# A helical minibinder against a DsrE family protein

A proline, lodged in a helix beside a leucine, marks this site on the target, a DsrE family protein from unclassified Lebetimonas. All structures and binding effects described here are computed, and only experiments could confirm them.

Target sequence: MKQEKWVMQLLEPSHYVHLFNMLHANMEEVDIKVVVVGGAVLPAFAHGHLKEKIEEFAAKGVDFNFCINSMHLLGLDSKDLPEGTSIASEGGLQAINAYRKAGYTYFVVA

Starting binder, 93 residues: SELLRILRRLKRRFESSEKAALIVDALEAVLIVARRSARRGTMTEESARFFYKTLREMFDSFWEVDDEEFEELEEEIEELEEEFLEIIEELAD

Modelled complex:
Amino acid sequence: MKQEKWVMQLLEPSHYVHLFNMLHANMEEVDIKVVVVGGAVLPAFAHGHLKEKIEEFAAKGVDFNFCINSMHLLGLDSKDLPEGTSIASEGGLQAINAYRKAGYTYFVVA
Amino acid sequence: SELLRILRRLKRRFESSEKAALIVDALEAVLIVARRSARRGTMTEESARFFYKTLREMFDSFWEVDDEEFEELEEEIEELEEEFLEIIEELAD
Repeated sequence: MKQEKWVMQLLEPSHYVHLFNMLHANMEEVDIKVVVVGGAVLPAFAHGHLKEKIEEFAAKGVDFNFCINSMHLLGLDSKDLPEGTSIASEGGLQAINAYRKAGYTYFVVA
Repeated sequence: SELLRILRRLKRRFESSEKAALIVDALEAVLIVARRSARRGTMTEESARFFYKTLREMFDSFWEVDDEEFEELEEEIEELEEEFLEIIEELAD
């Protein structure tokens, strides 16, 4: 039973550890959306431990949204997207604002 | 390559530090993406600058890891940073 709703913005690729710790601690009690923007999208598009962890959290119900504008800037292909995750097709900031209007509390992962 | 060898050494060194280990995993992933982008012909001058900026920020975060063993590896990490940045510049050509 999830009474709280969070939208968490991940800006820095070195902060995935902070994100994963916050998800692990809260995801059973909180409905969590993650919006990944800027350079933070990069590590998610390579096979490896980080992508596997993202896929594990996504399988447990965490919605990850990757900014389409960041993907285009960096030449990233949707075929390399982590399984079970989504693209923020109108952009990361647009997605965050939409979640805020839907009652999600906004946090920046730091 | 030389870079992958250094990354493996750092992974072994930091396997008991969750934060440092994940930063090394993220560095490796960025390198893989950069090399893949170059092979696919999707690396542009603009994207290369963003890869460069991203790597600089990640190394800055690495220097913030407060670990006595990390200080002992300062020279190796500086060498790694130099090699990463050279590779990104080469891939942008």

The binder's helix 2 runs past target Val17, His49, Pro43 and Ala46 toward Asp80, while its helix 3 lies against target Pro13, Leu42, Leu73 and Leu74. Each design mutates the current lead, initially the starting binder, and is compared with it. Mutated residues always belong to the binder.

## Along helix 2

The first design changes Asp25 to Glu and Arg36 to Ile, both in helix 2, and is predicted to bind more weakly. Glu25 rests on target His49 as the aspartate does. Arg36, however, makes a salt bridge with target Asp80 and a hydrogen bond to the backbone of target Phe45. The isoleucine side chain can make neither and finds no lasting partner, which probably explains the decline.

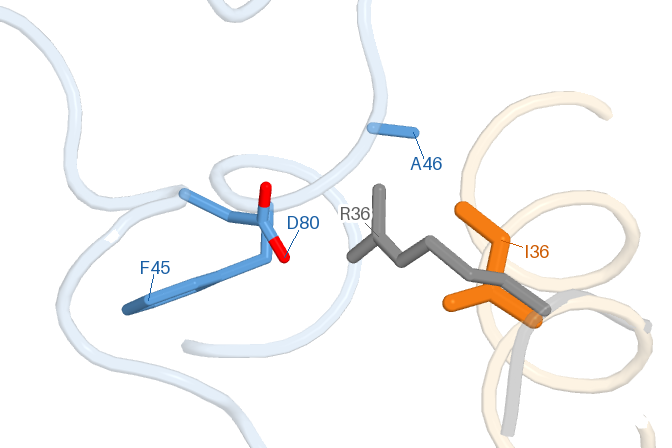
Arg36 to Ile near target Phe45, Ala46 and Asp80, with the old side chain in gray, the new one in orange and target residues in blue. Here and below, any dashes link polar atoms that lie close in one sampled model; the description keeps to bonds found in a majority of the models.

Val33 to Ile and Arg40 to Pro in helix 2, with Phe51 to Tyr in helix 3, are computed to be strongly unfavorable. Position 33 trades target Phe45 for Leu76, and Tyr51 adds a hydrogen bond to the backbone of target Leu74. Pro40 gives up the arginine's salt bridge with target Asp80, and binder Arg36 loses its backbone bond. Proline may also distort the helix.

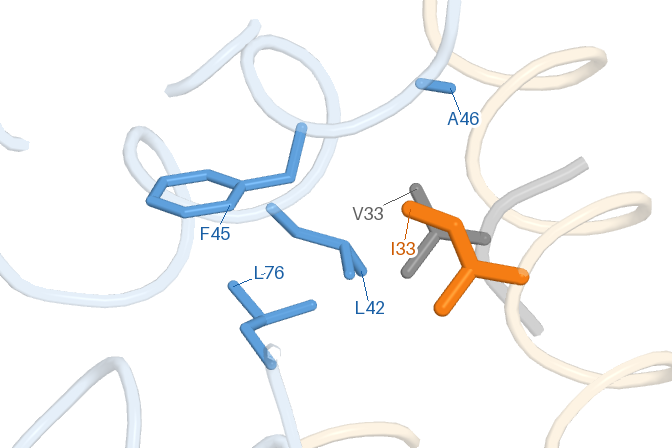
Val33 to Ile among target Leu42, Phe45, Ala46 and Leu76.

With Val30 to Phe and Arg40 to Tyr in helix 2, the binder is much less likely to bind, by the model. Phe30 keeps target Leu42 but loses Pro43, and Tyr40 has no stable contact. Binder Ile32 and Val33 both leave target Ala46, suggesting that the ring at position 30 wedges the helix away.

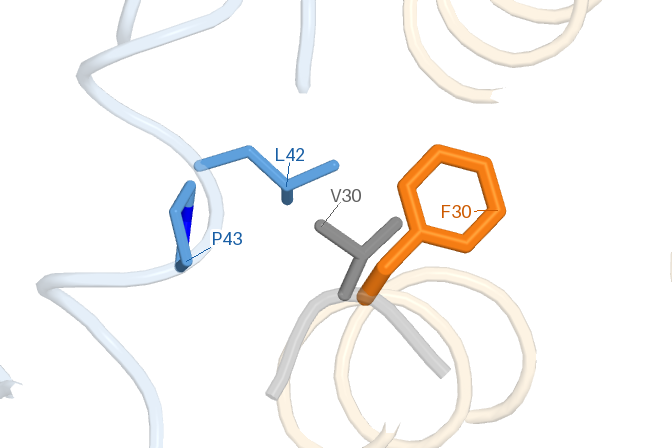
Val30 to Phe beside target Leu42 and Pro43.

Early in helix 2, the combination of Glu18 to Arg, Lys19 to Glu and Leu22 to Val is predicted to be harmless, though no gain. Arg18 loses only glancing contacts, Glu19 still lies against target Val17, and Val22 touches target Tyr16 as well as Val17. Binder Asp25 leaves target His49. This edge appears tolerant of charge reversal, and the lead is unchanged.

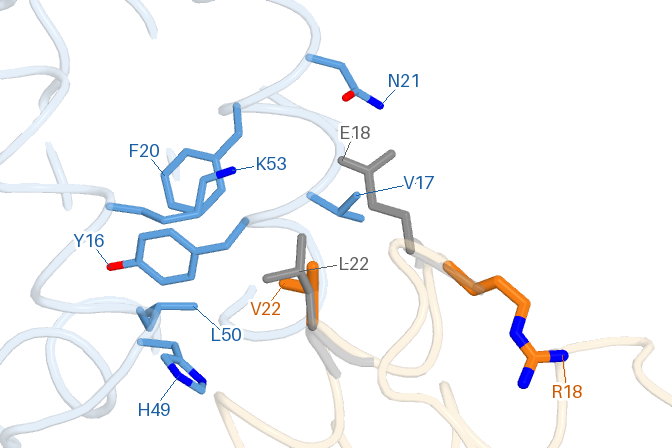
Leu22 to Val and Glu18 to Arg near target Tyr16, Val17 and Lys53.

For Ala29 to Lys and Val30 to Ile, midway along helix 2, the predicted effect is negative. Lys29 reaches target Ala46 as well as Pro43, while position 30 exchanges target Pro43 for Pro13. Binder Ile32 and Val33 lose their hold on target Ala46 and Phe45, respectively. The added bulk seems to displace existing packing.

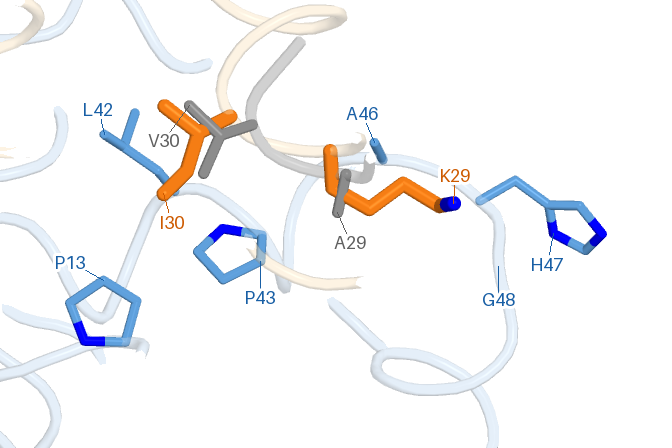
Ala29 to Lys and Val30 to Ile around target Pro13, Leu42, Pro43 and Ala46.

## The two-helix face

Ala29 to Thr in helix 2, Thr42 to Val in the following loop and Thr54 to Ser in helix 3 are predicted to be very harmful. The model cannot place this binder reliably, so its contacts are unknown. In the current lead, Ala29 sits on target Pro43, Thr42 grazes target Gly75, and Thr54 covers target Pro13, Gly39 and Leu42. Crowding by a branched residue at position 29 is one possible cause.

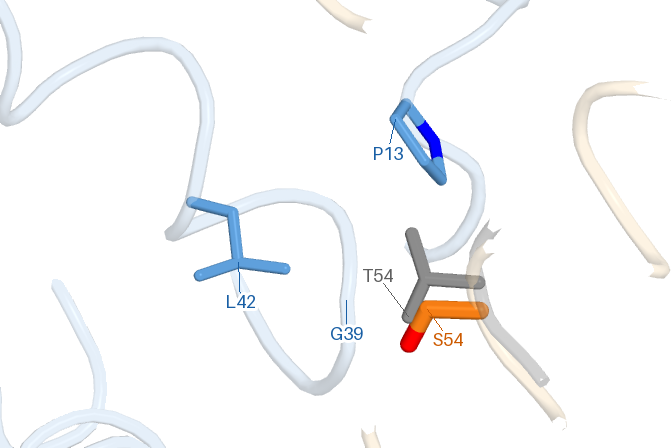
Thr54 to Ser with target Pro13, Gly39 and Leu42.

A design carrying Ser37 to Phe in helix 2, plus Ser47 to Asn and Phe50 to Asn in helix 3, is predicted to bind far more weakly. Phe37 meets target Gly75, and both asparagines hydrogen-bond to the backbone of target Leu73. Yet position 50 no longer covers target Gly38 and Gly39, and binder Arg36 loses its backbone bond. The new polar contacts apparently cannot replace a ring lying over the glycines.

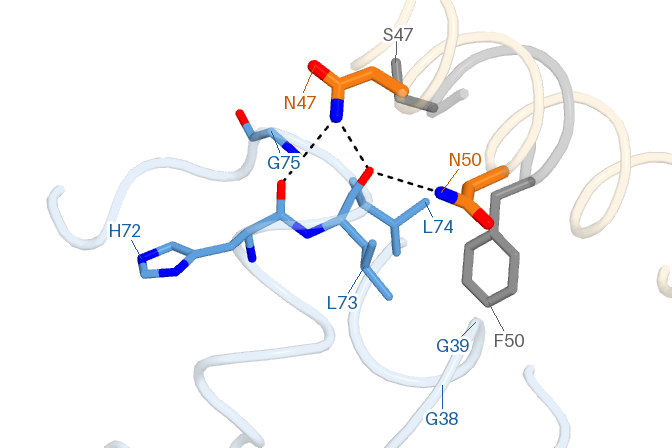
Phe50 to Asn and Ser47 to Asn near target Gly38, Gly39, Leu73 and Leu74.

Lys19 to Ala in helix 2, with Tyr52 to Arg and Glu57 to Asn in helix 3, is computed to be favorable, and this design becomes the current lead. The contacts do not explain the gain. Ala19 largely withdraws from target Val17, position 52 stays off the interface, Asn57 only brushes target Glu12, and binder Val30 leaves target Pro43. Removing a negative charge near the target's Glu12 might contribute.

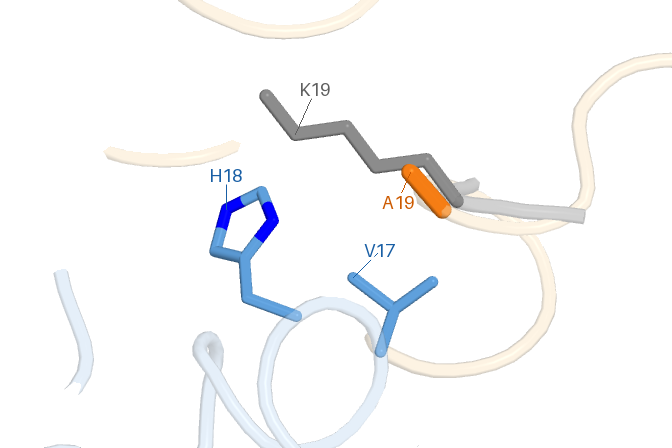
Lys19 to Ala beside target Val17 and His18.

Changing Ala26 to Asn in helix 2 and Phe51 to Pro in helix 3 makes the binder far less likely to bind, by the model. Asn26 stays on target Pro43 and adds a hydrogen bond to the backbone of target Pro13. Pro51 abandons the phenylalanine's packing against target Leu74 and scarcely reaches Leu42. Binder Glu46 also leaves target Leu73, consistent with proline disrupting helix 3.

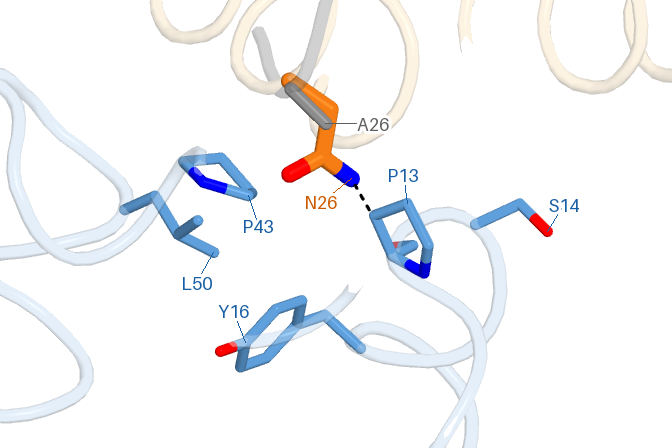
Ala26 to Asn near target Pro13 and Pro43.

Ile6 to Arg in helix 1, together with Ser47 to Ala and Met58 to Leu in helix 3, is predicted to be helpful, and all three are carried forward. Position 6 remains away from the target. Ala47 settles against target Leu74, which the serine only skims in the preceding lead, and Leu58 extends the methionine's contact from target Pro13 to Ser14. Closer nonpolar packing is a plausible reason.

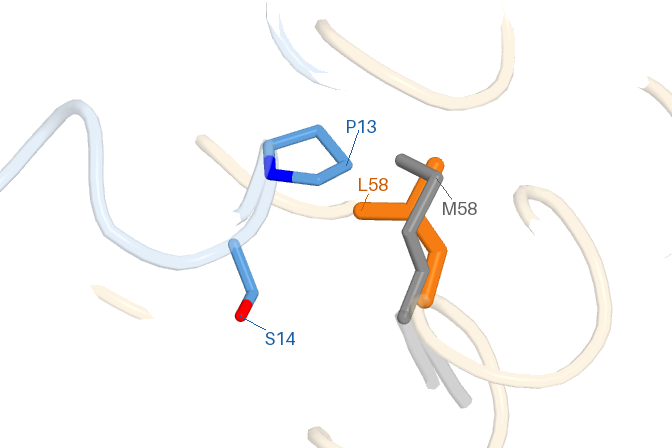
Met58 to Leu against target Pro13 and Ser14.

The binder with Val33 to Asn in helix 2 and Thr54 to Ala in helix 3 is predicted to bind more tightly and takes over as the current lead. Asn33 keeps target Phe45, exchanges Ala46 for Leu76, and hydrogen-bonds to the backbone of target Leu42, which a valine side chain cannot do. Ala54 sheds most of the threonine's packing on target Gly39 and Leu42. Binder Ser37 gains a bond to the backbone of target Leu74, and binder Glu18 pairs with target Lys53. The smaller residue at 54 may let both helices seat differently.

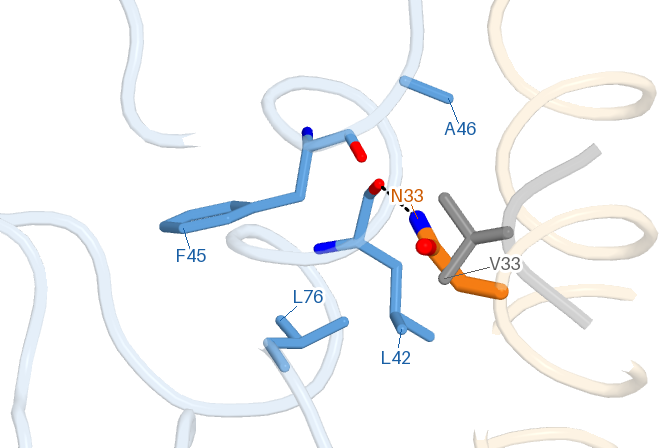
Val33 to Asn among target Leu42, Phe45, Ala46 and Leu76.

## The His49 edge and the nonpolar center

The predicted effect of Asp25 to Lys and Ala26 to Asp in helix 2, with Ala47 to Gly in helix 3, is strongly negative. No dependable binding arrangement emerges. In the current lead, Asp25 hydrogen-bonds to the backbone of target His49, Ala26 rests on target Pro43, and Ala47 lightly touches target Leu73 and Leu74. Burying a charge against proline is probably costly, and glycine tends to loosen helices.

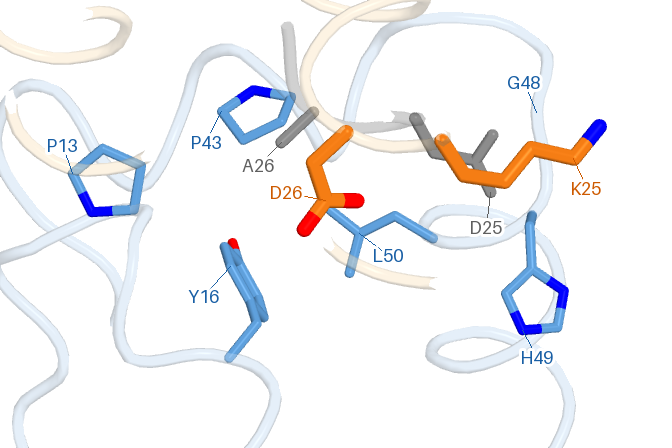
Asp25 to Lys and Ala26 to Asp near target Pro43, His49 and Leu50.

Asp25 to Glu in helix 2, paired with a return of Ala54 to Thr in helix 3, is computed to be unfavorable. Glu25 preserves both the packing and the backbone bond at target His49. Thr54 presses on target Pro13, Gly39 and Leu42, which alanine hardly engages. More contact is thus no guarantee of improvement, although either mutation could be responsible.

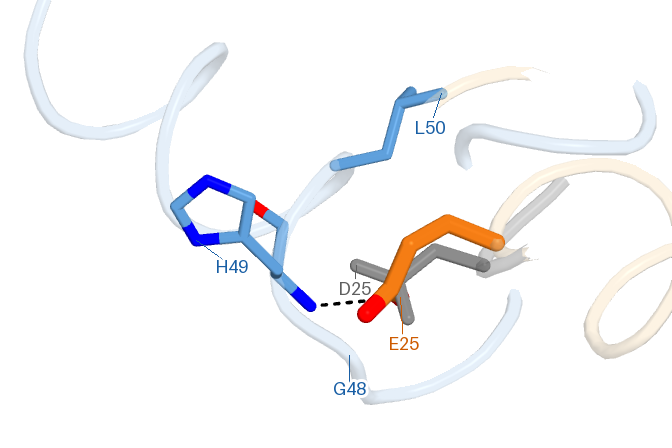
Asp25 to Glu beside target Gly48, His49 and Leu50.

Glu18 to Gln in helix 2 and Phe50 to Tyr in helix 3 leave predicted binding about the same, so the current lead stays. Gln18 gives up a hydrogen bond to target His49 and the salt bridge with target Lys53. Tyr50 loses target Gly38 but keeps Leu73 and Leu74. The peripheral salt bridge seems dispensable, and either ring appears to suit the leucines.

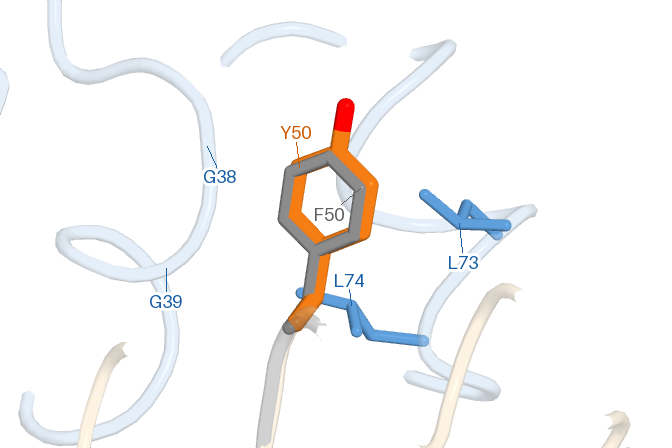
Phe50 to Tyr with target Gly38, Gly39, Leu73 and Leu74.

Ala29 to Val and Val30 to Ile in helix 2, with Ala47 to Met in helix 3, are predicted to be severely harmful. The binder shifts on the target. Val29 moves from target Pro43 to Leu42 and Ala46, Ile30 remains on Leu42, and Met47 meets target Leu73. Binder Leu22 loses target Val17 and Phe20, and binder Ile32 loses Ala46. The larger side chains probably cannot fit the original arrangement.

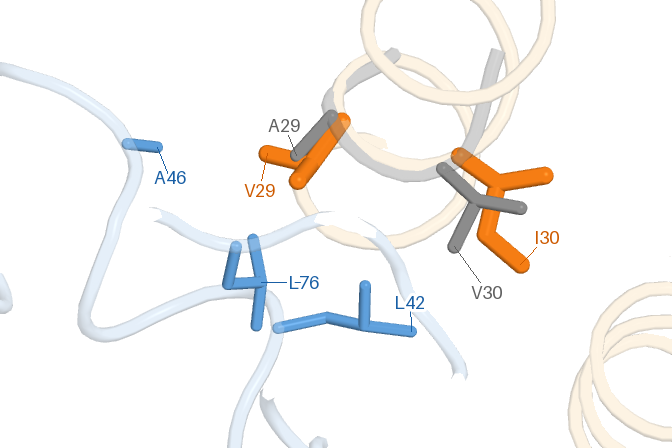
Ala29 to Val and Val30 to Ile near target Leu42, Ala46 and Leu76, with the old binder laid onto the new pose.

With Leu22 to Asp in helix 2, and Phe50 to Val and Ala54 to Ile in helix 3, the binder is predicted to bind much more weakly. Of the leucine's partners, target Val17, Phe20 and Leu50, Asp22 retains only Val17. Val50 keeps target Leu74 but loses Gly38 and Leu73, while Ile54 fills in against target Pro13, Gly39 and Leu42. Binder Ser37 and Arg40 lose backbone bonds to target Leu74 and Gly75. A charge on a greasy patch and a missing ring are both likely liabilities.

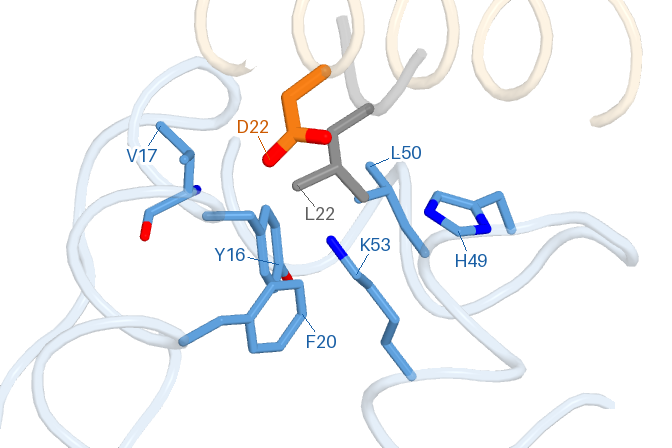
Leu22 to Asp near target Val17, Phe20 and Leu50.

Ala29 to Phe in helix 2, joined by Glu46 to Val and Glu64 to Leu in helix 3, is computed to be highly unfavorable. The model gives no trustworthy placement. In the current lead, Glu46 lies on target Leu73 and Glu64 just reaches target His18. Ala29 faces target Pro43, where a ring probably has no room, in keeping with every other enlargement there.

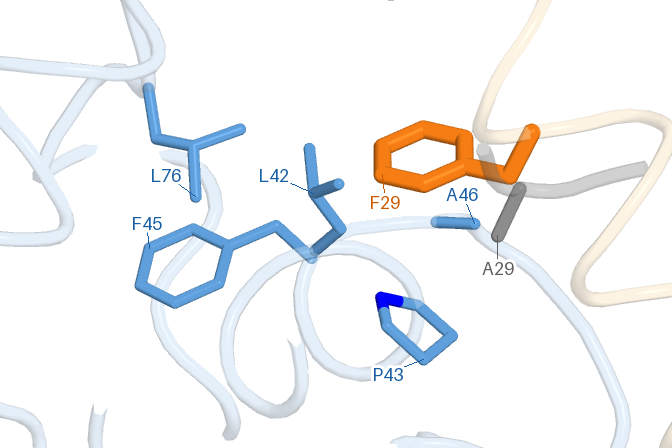
Ala29 to Phe near target Leu42, Pro43 and Ala46.

## The Asp80 rim

Arg36 to His and Arg40 to Ile in helix 2, with Phe51 to Met in helix 3, yield a design that is less likely to bind, by the model. Met51 maintains the packing on target Leu42 and Leu74. His36 reproduces neither the salt bridge with target Asp80 nor the bond to the Phe45 backbone, and Ile40 cannot bond to the backbone of target Gly75. These losses seem to outweigh removing a positive charge near target Lys79.

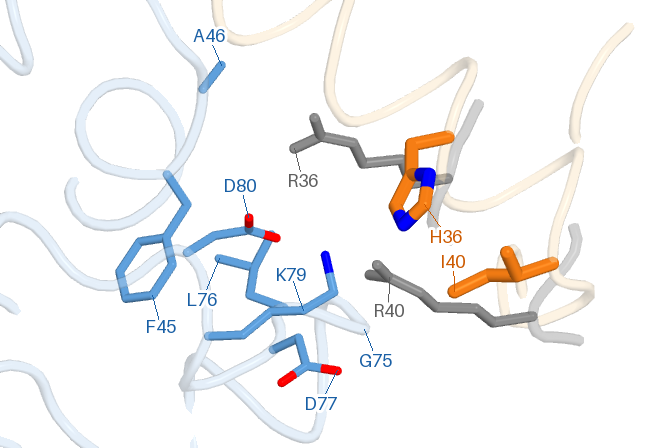
Arg40 to Ile and Arg36 to His near target Phe45, Gly75, Lys79 and Asp80.

## The complete interface

The best design overall is the one that introduces Asn33 and Ala54, and it also inherits Arg6, Ala19, Ala47, Arg52, Asn57 and Leu58. It is predicted to bind far more tightly than the starting binder, with a confidently modelled interface in which Asn57 hydrogen-bonds to target Glu12 and Ser14.

Final binder: SELLRRLRRLKRRFESSEAAALIVDALEAVLINARRSARRGTMTEEAARFFRKALRNLFDSFWEVDDEEFEELEEEIEELEEEFLEIIEELAD

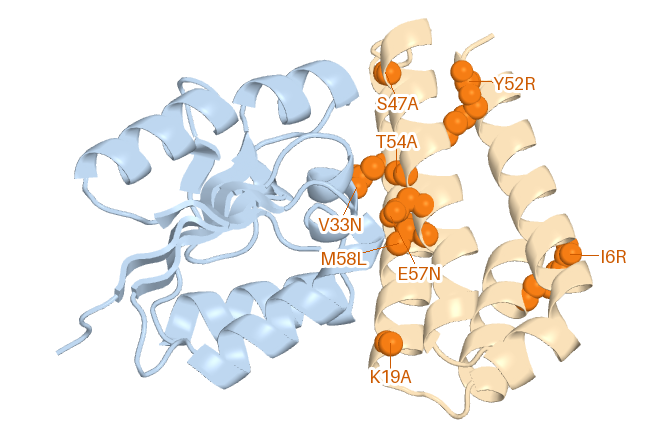
The whole final complex, with the target in pale blue, the binder in pale orange and side chains that differ from the start as orange spheres.

Because the mutations come in groups, preferences at single positions remain inferences. The predictions favor small, nonpolar binder residues over target Leu42 and Pro43: alanine at 26 and 29, and valine at 30. Alanine is also preferred at binder positions 47 and 54. Broader packing comes from an aromatic ring at 50 and phenylalanine at 51 against the target's Leu73, Leu74 and Leu42, a nonpolar residue at 22 against target Val17, and leucine at 58 against target Pro13.

Around this center, the model favors polar side chains that reach the target's backbone: binder Asp25, Asn33, Ser37, Arg40 and Asn57, together with Arg36, which also pairs with target Asp80. Binder positions 18 and 19 appear permissive. The predictions argue against added bulk or charge facing target Pro43, proline or glycine in the binding helices, loss of the ring at 50, and replacement of either arginine at the Asp80 rim.